The target is the ParE toxin from Microbacteriaceae.

Target sequence: MTYRVTYSPEAQQQLTDIFLWVANQRSSEAAERFVLSVYDFCDSLSTFPHRGIARDDLYPEMRTLGFRRRVMIAFIISEREVKIYGVYYGGRDHEGLIKNTLPDGGS

Starting nanobody, numbered sequentially along its chain: EVQLVESGGGVVQPGGSLRLSCAASGFTFFYVRMYWYRQAAGIERELIASIFLDVYPKYVDSVKGRFTISRDNSENTMYLQMNSLRAEDTGLYYCAKPKRGSSLGGLKKNQADLVWGQGTLVTVSS

The two are predicted to dock like this:
């Protein structure tokens, strides 16, 4: 069974911001390679989506999964979809960022 | 079933403008680097512009300042706004994307690693 992996507008913007940040620190080529590696990692959830840590304490049904020490992916699994709600870079205090940046349907 | 469909070509006078579109389907458009190439008669296709995400356009010198590449990720469409057109801009304009398998390294050195549209003809003549 294969899930469709989709990205919220916020996650798309976060990937763009990560690209710009890495391009400024390194090069546009390094930034493109890095962002595409994050994408490939997220796409792997299409076949094995029940990974990472359940974080219902942050948002109902949220899961988080680390990548390369500095990236955290926040996502929710539904019937045939894995939706990426956040892509966080920097390796620290992502919890405050997750709560503050999610477009909220509830609490 | 990747498809790239160019449109917007036509005949214009020197100094005129055209806007080309590339409608994309069959892949996740947002994170794919997209390219515009052109081909004049008897010449190899040449890269003229590329864009990654919505923020990092690149241009060859001959079109810089005259052409603007952009994309609308909600419509899966890339654009090329061409201003101050010259006779040397005449040719068949193609959009392209990398083949599956993240062909990232060093940016295209081999056009065989690209998937092409059918092209749209631009003619600049007095």
């Amino acid at each position: 069974m294969t899930y469709r992996v989709t990205y919220s507008p916020e996650a798309q913007q976060q990937l763009t911001d990560i690209f710009l940040w890495v391009a400024n620190q390194r090069s546009s080529e390094a930034a493109e390679r890095f962002v595409l590696s994050v994408y490939d990692f997220c796409d792997s959830l299409s076949t094995f989506p029940h990974r990472g840590i359940a974080r219902d304490d942050l948002y109902p049904e949220m899961r988080t999964l680390g990548f390369r020490r500095r990236v955290m992916i926040a996502f929710i699994i539904s019937e045939r979809e894995v939706k990426i709600y956040g892509v966080y870079y920097g390796g620290r205090d992502h919890e405050g960022l997750i709560k503050n940046t999610l477009p909220d349907g509830g609490s | 079933e990747v498809q790239l469909v160019e449109s917007g070509g036509g005949v214009v006078q020197p100094g005129g403008s055209l806007r080309l579109s590339c409608a994309a389907s069959g892949f996740t458009f947002f994170y794919v680097r997209m390219y515009w190439y052109r081909q004049a008669a008897g010449i190899e296709r040449e890269l003229i512009a590329s864009i990654f995400l919505d923020v990092y356009p690149k241009y060859v010198d001959s079109v810089k300042g005259r052409f603007t590449i952009s994309r609308d990720n909600s419509e899966n469409t890339m654009y090329l706004q061409m201003n101050s057109l010259r006779a040397e801009d005449t040719g068949l304009y193609y959009c392209a994307k990398p083949k599956r398998g993240s062909s990232l390294g060093g940016l295209k050195k081999n056009q065989a690693d690209l998937v092409w549209g059918q092209g749209t003809l631009v003619t600049v003549s007095s």

All structures and changes in binding described here come from computation, not measurement.

With the starting nanobody as the baseline, Phe30Ser/Tyr31Ile lowers predicted affinity for the target. In the binder's CDR1, Phe30 originally rests against target Gln12 and Leu15, while Tyr31 touches and hydrogen-bonds to target Tyr39. The candidate cannot be placed reliably, but losing both rings plausibly weakens this patch.

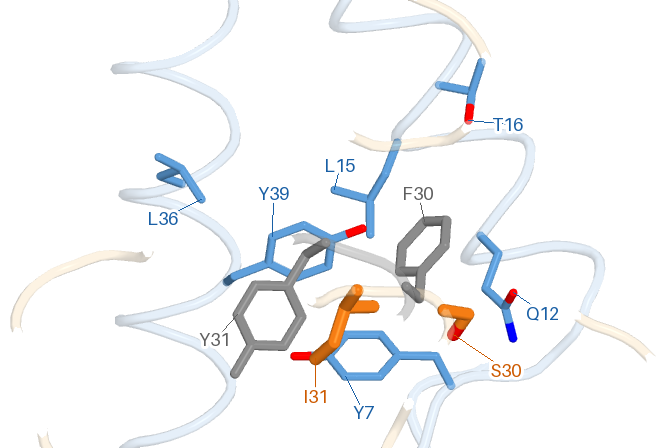
Phe30Ser/Tyr31Ile near target Gln12, Leu15 and Tyr39, with old side chains gray, new ones orange and target residues blue. Throughout, dashed lines are the polar contacts of just the one model drawn; some don't hold up in repeat predictions, and the text doesn't count them.

With Tyr31Leu/Val55Gly installed, the nanobody is expected to be an inferior binder. Leucine cannot repeat the side-chain hydrogen bond to target Tyr39, and glycine removes the CDR2 side chain covering target Thr16, Phe19 and Leu20. No dependable complex emerges, and either loss could be responsible.

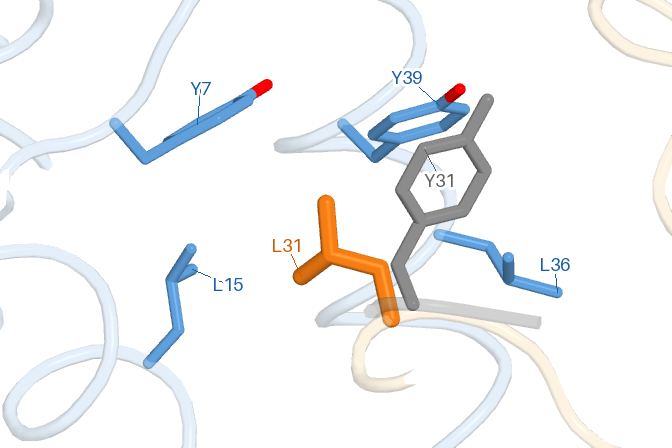
Tyr31Leu beside target Tyr7, Leu15, Leu36 and Tyr39.

Consider Phe30Leu/Arg33His. Relative to the baseline, computed affinity is lowered. Binder Arg33 forms a salt bridge with target Glu32, which a shorter, mostly neutral histidine is unlikely to keep, and leucine offers target Gln12 and Leu15 less surface. The new contacts remain uncertain.

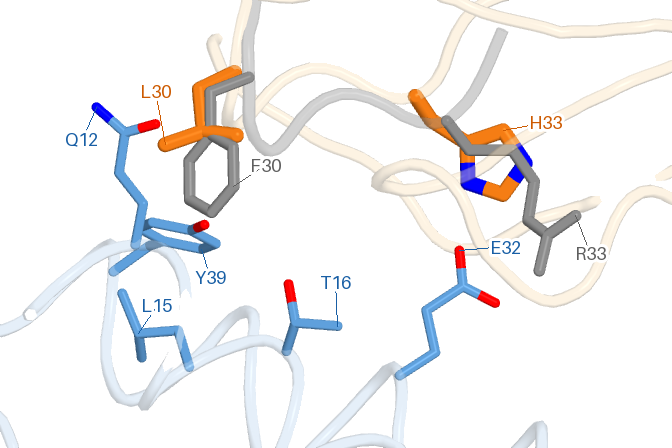
Phe30Leu/Arg33His with target Gln12, Leu15 and Glu32.

Val32Pro/Lys58Asn greatly raises predicted affinity and becomes the baseline. Binder Val32 has no stable contact, whereas Pro32 lies against Leu36 and Tyr39 on a target helix. The nanobody shifts, bringing its Phe27 onto target Arg4, and Asn58 gives up the lysine's salt bridge to target Glu29. Proline may add nonpolar contact while stiffening CDR1, although neither swap is tested alone.

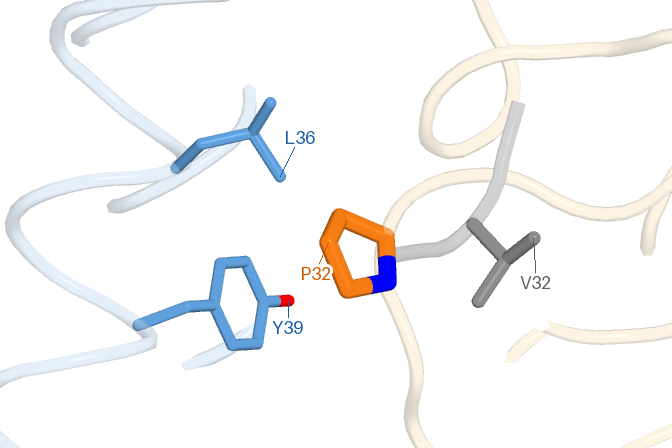
Val32Pro next to target Leu36 and Tyr39.

With Leu53Thr/Tyr56His added to this new baseline, the candidate is modelled as a far inferior binder. Both original CDR2 residues touch target Phe19, with Leu53 also reaching target Thr16 and Tyr56 reaching target Ser28. Smaller, more polar replacements probably cover the phenyl ring poorly, though their placement is unresolved.

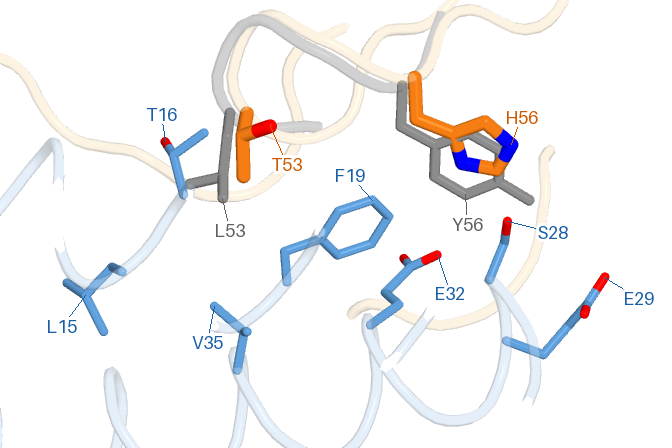
Leu53Thr/Tyr56His around target Thr16, Phe19 and Ser28.

Consider Phe30His/Tyr56Asn. Predicted affinity is about unchanged, and the baseline stays. Binder His30 keeps the phenylalanine's contacts with target Tyr7 and Gln12, trading Leu15 for contact and a hydrogen bond with Tyr39. Binder Asn56 still touches target Phe19, leaves Ser28 and hydrogen-bonds to Glu32, while binder Val55 loses target Thr16. The new polar bonds may offset the lost packing.

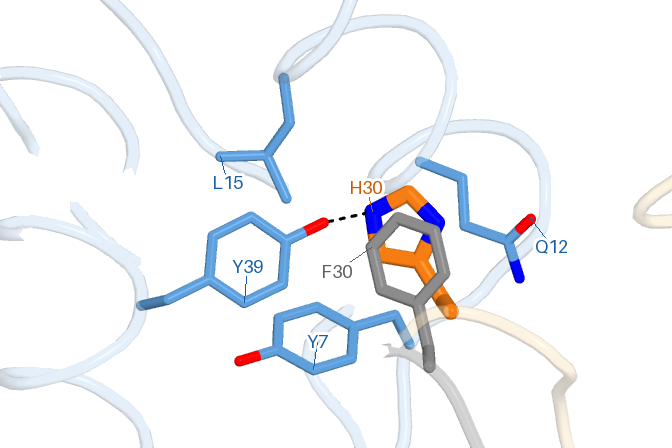
Phe30His among target Tyr7, Gln12, Leu15 and Tyr39.

Against the baseline, Val55Gln/Tyr56Trp sharply lowers computed affinity. Glutamine puts a polar amide where valine meets target Thr16, Phe19 and Leu20, and tryptophan enlarges the ring beside target Phe19 and Ser28. Without a trustworthy structure, mismatched polarity and crowding are only possible explanations.

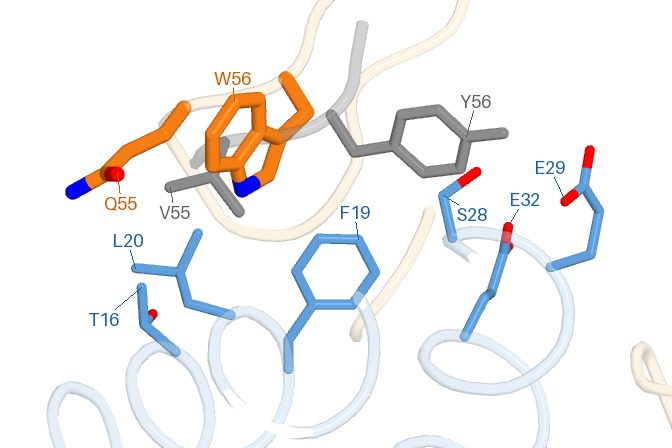
Val55Gln/Tyr56Trp near target Thr16, Phe19, Leu20 and Ser28.

Carrying Phe30Leu/Ser103His, the nanobody is predicted to be a roughly equivalent binder, and neither swap is kept. Binder Leu30 holds target Tyr7 and Gln12 and exchanges Leu15 for Tyr39, suggesting that an aromatic ring is dispensable here. In CDR3, Ser103 only grazes target Asp40, whereas His103 hydrogen-bonds to it and also meets target Leu36. Target Thr16 gains a hydrogen bond from binder Asp54 but loses binder Leu53.

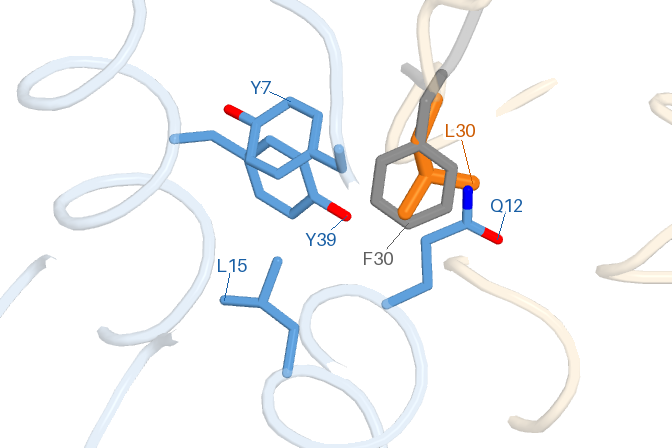
Phe30Leu with target Tyr7, Gln12, Leu15 and Tyr39.

Take Phe27Asp/Leu53Trp. Modelled affinity falls far below the baseline. Aspartate removes the ring lying against Arg4 on a target strand, and tryptophan may be too bulky for the leucine's place by target Thr16 and Phe19. No reliable arrangement shows whether the new charge could pair with the arginine.

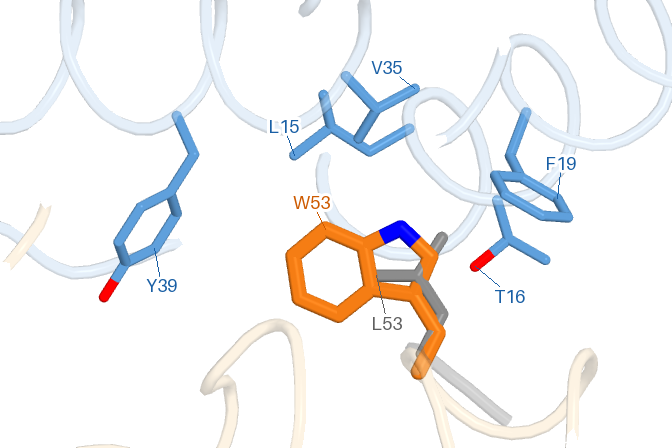
Leu53Trp beside target Leu15, Thr16 and Phe19.

Phe52Asp/Gly106Arg greatly lowers expected affinity for the target. Binder Phe52 sits among target Phe19, Glu32, Val35 and Leu36, while binder Gly106 merely brushes that glutamate. The candidate's binding mode is unclear, but burying a carboxylate in a largely nonpolar site beside another acid is probably costly.

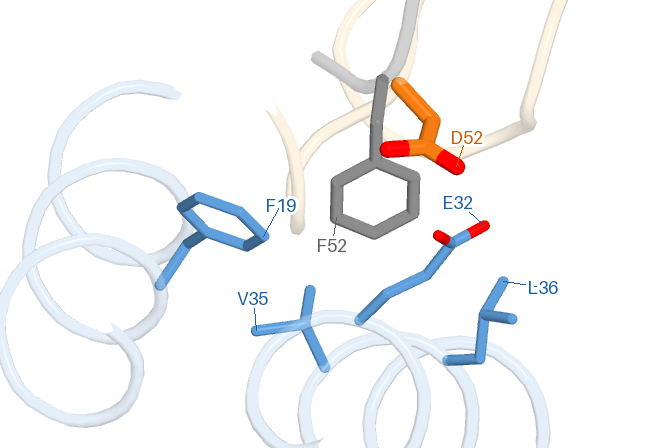
Phe52Asp laid onto the baseline's pose, with target Phe19, Glu32, Val35 and Leu36.

With Phe30Gly/Tyr56Arg installed, the nanobody is predicted to be a much poorer binder. Glycine leaves no side chain for target Tyr7, Gln12 and Leu15, and arginine replaces the ring beside target Phe19 and Ser28 with a flexible cation. Lost packing is a likely cause, though the modelling settles on no clear complex.

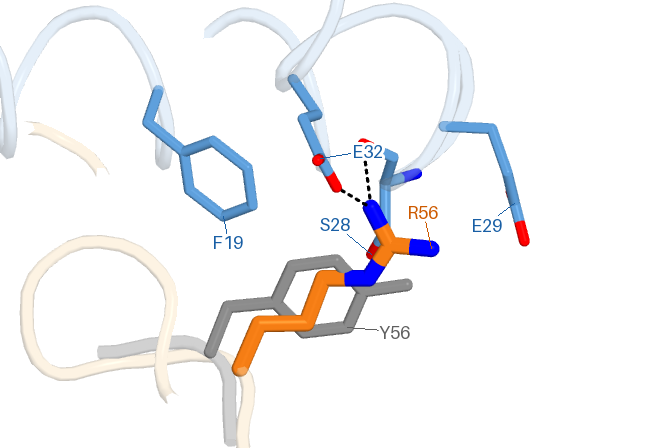
Tyr56Arg near target Phe19, Ser28, Glu29 and Glu32.

Consider Tyr56Leu/Ser103Ile. Relative to the baseline, predicted affinity is lowered. Binder Leu56 retains target Phe19 but not Ser28, and binder Val55 loses target Thr16. Ile103, like the serine before it, hardly reaches target Asp40. Unlike the Asn56 candidate, this one gains no hydrogen bond, which may leave similar losses uncompensated.

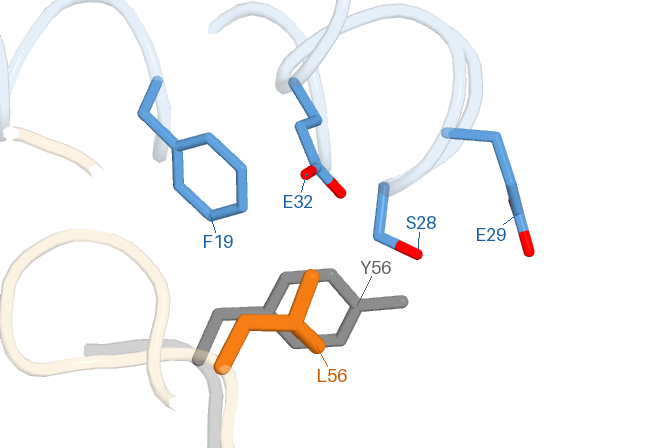
Tyr56Leu alongside target Phe19 and Ser28.

Phe30Gly/Pro32Val steeply lowers computed affinity. The binder gives up both the ring touching target Tyr7, Gln12 and Leu15 and the proline touching target Leu36 and Tyr39, and its position becomes uncertain. Because binder Asn58 remains, the result fits a useful role for proline, but the glycine could also explain it.

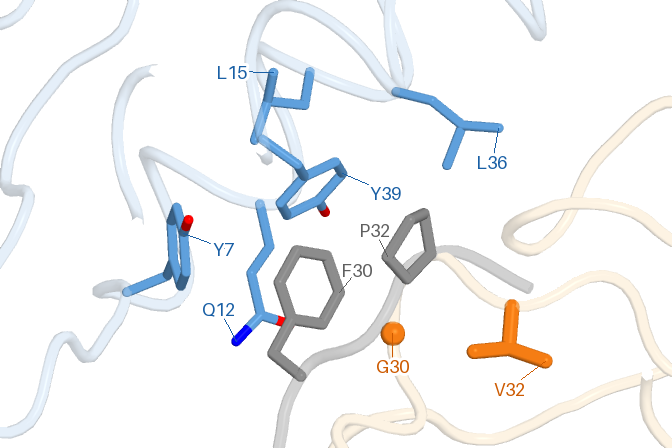
Phe30Gly/Pro32Val with target Tyr7, Gln12, Leu15, Leu36 and Tyr39.

With Arg100Ser/Ser103Leu in CDR3, the candidate is expected to be an inferior binder. Binder Arg100 forms a salt bridge with target Asp43, whereas Ser100 finds no lasting partner. Leu103 adds contact with target Tyr39 and Asp40, apparently too little to make up for the lost charge pair.

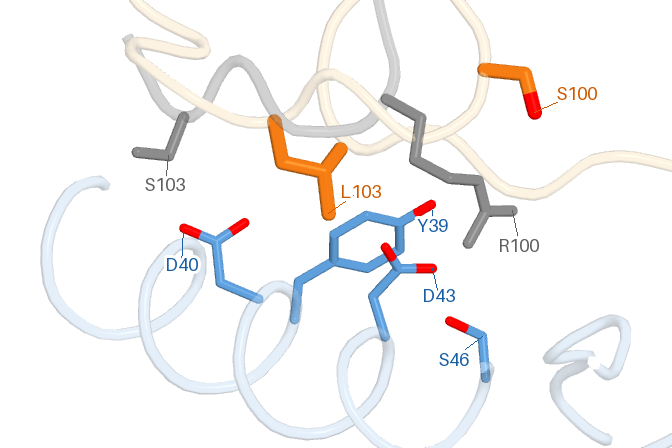
Arg100Ser/Ser103Leu near target Tyr39, Asp40 and Asp43.

Take Leu53Trp/Arg100Ile. Predicted affinity is greatly lowered. Isoleucine cannot form the salt bridge to target Asp43, and tryptophan again replaces the leucine next to target Thr16 and Phe19. Both Trp53 candidates fare badly and lack a credible placement, suggesting limited room, although each carries a second swap.

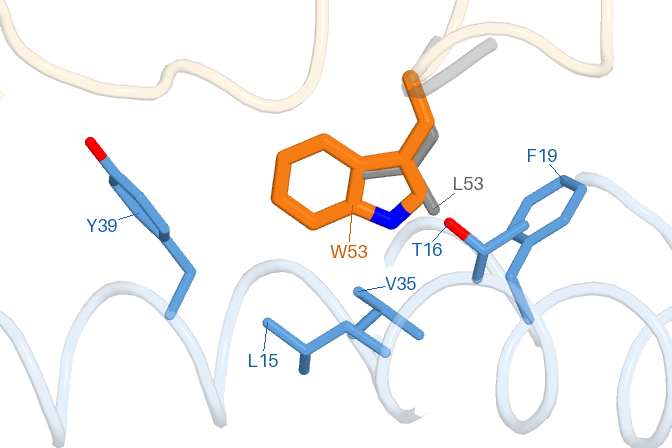
Leu53Trp among target Thr16, Phe19, Val35 and Tyr39.

Against the baseline, Phe52Met/Ser103Asn sharply lowers modelled affinity. Binder Met52 touches target Phe19, Glu32, Val35 and Leu36 just as phenylalanine does, and Asn103 loses only a marginal contact with target Asp40. The contacts do not explain so large a drop, though a rigid ring may fill this site better than a flexible chain.

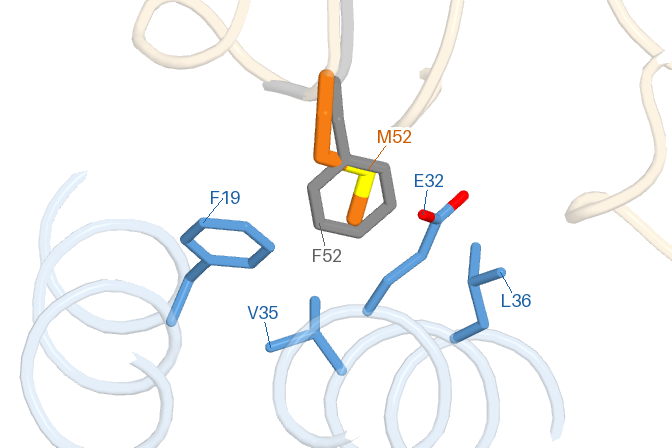
Phe52Met with target Phe19, Glu32, Val35 and Leu36.

With Phe29His/Arg33Tyr installed, the nanobody is predicted to be a superior binder and becomes the baseline. Binder His29 reaches target Arg4, where Phe29 has no consistent contact. Binder Tyr33 replaces the salt bridge to target Glu32 with a hydrogen bond and lies against both Glu32 and Leu36. Binder Asp54 gains a hydrogen bond to target Thr16, while binder Pro32 loses target Leu36. Tyrosine plausibly suits this mixed polar and nonpolar surface, but the gain belongs to the pair.

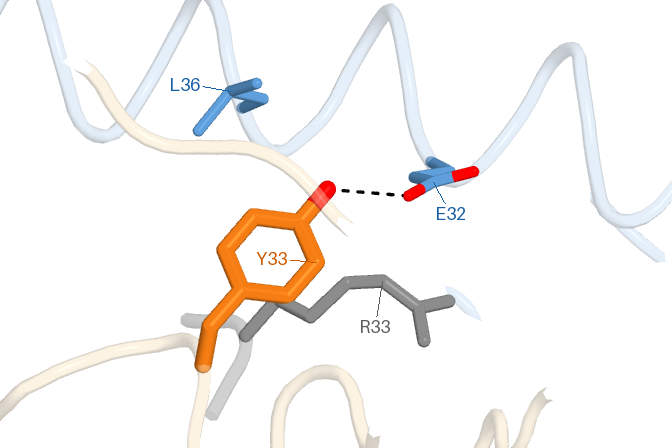
Arg33Tyr beside target Glu32 and Leu36.

The best design overall carries Phe29His/Val32Pro/Arg33Tyr/Lys58Asn. It is predicted to bind far better than the starting nanobody, with moderate confidence in the modelled interface.

Final sequence: EVQLVESGGGVVQPGGSLRLSCAASGFTHFYPYMYWYRQAAGIERELIASIFLDVYPNYVDSVKGRFTISRDNSENTMYLQMNSLRAEDTGLYYCAKPKRGSSLGGLKKNQADLVWGQGTLVTVSS

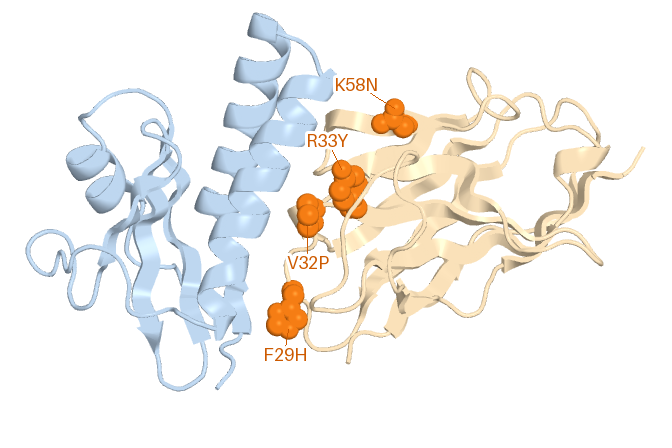
The final complex, with the target pale blue, the binder pale orange and side chains that differ from the start as orange spheres.

The predictions favor a binder that covers the target's helical surface around Phe19, Leu36 and Tyr39. In the binder's CDR2, this means an aromatic Phe52 and moderately sized nonpolar residues at 53 and 55, supported by Tyr56 and a hydrogen bond from Asp54. In CDR1, they favor Pro32 against target Tyr39, Tyr33 across target Glu32 and Leu36, and rings at 27 and 29 beside target Arg4. Binder position 30 appears to need a substantial side chain, with phenylalanine, histidine and leucine all occurring in comparable candidates. In CDR3, Leu104 covers target Leu36 and Tyr39, and Arg100 seems worth keeping, whereas the salt bridges from binder positions 33 and 58 are expendable.

The predictions disfavor glycine at binder position 30, aspartate or methionine at 52, tryptophan or threonine at 53, and glycine or glutamine at 55, as well as aliphatic replacements for Tyr31. Since every candidate pairs two swaps, each of these single-position preferences remains an inference.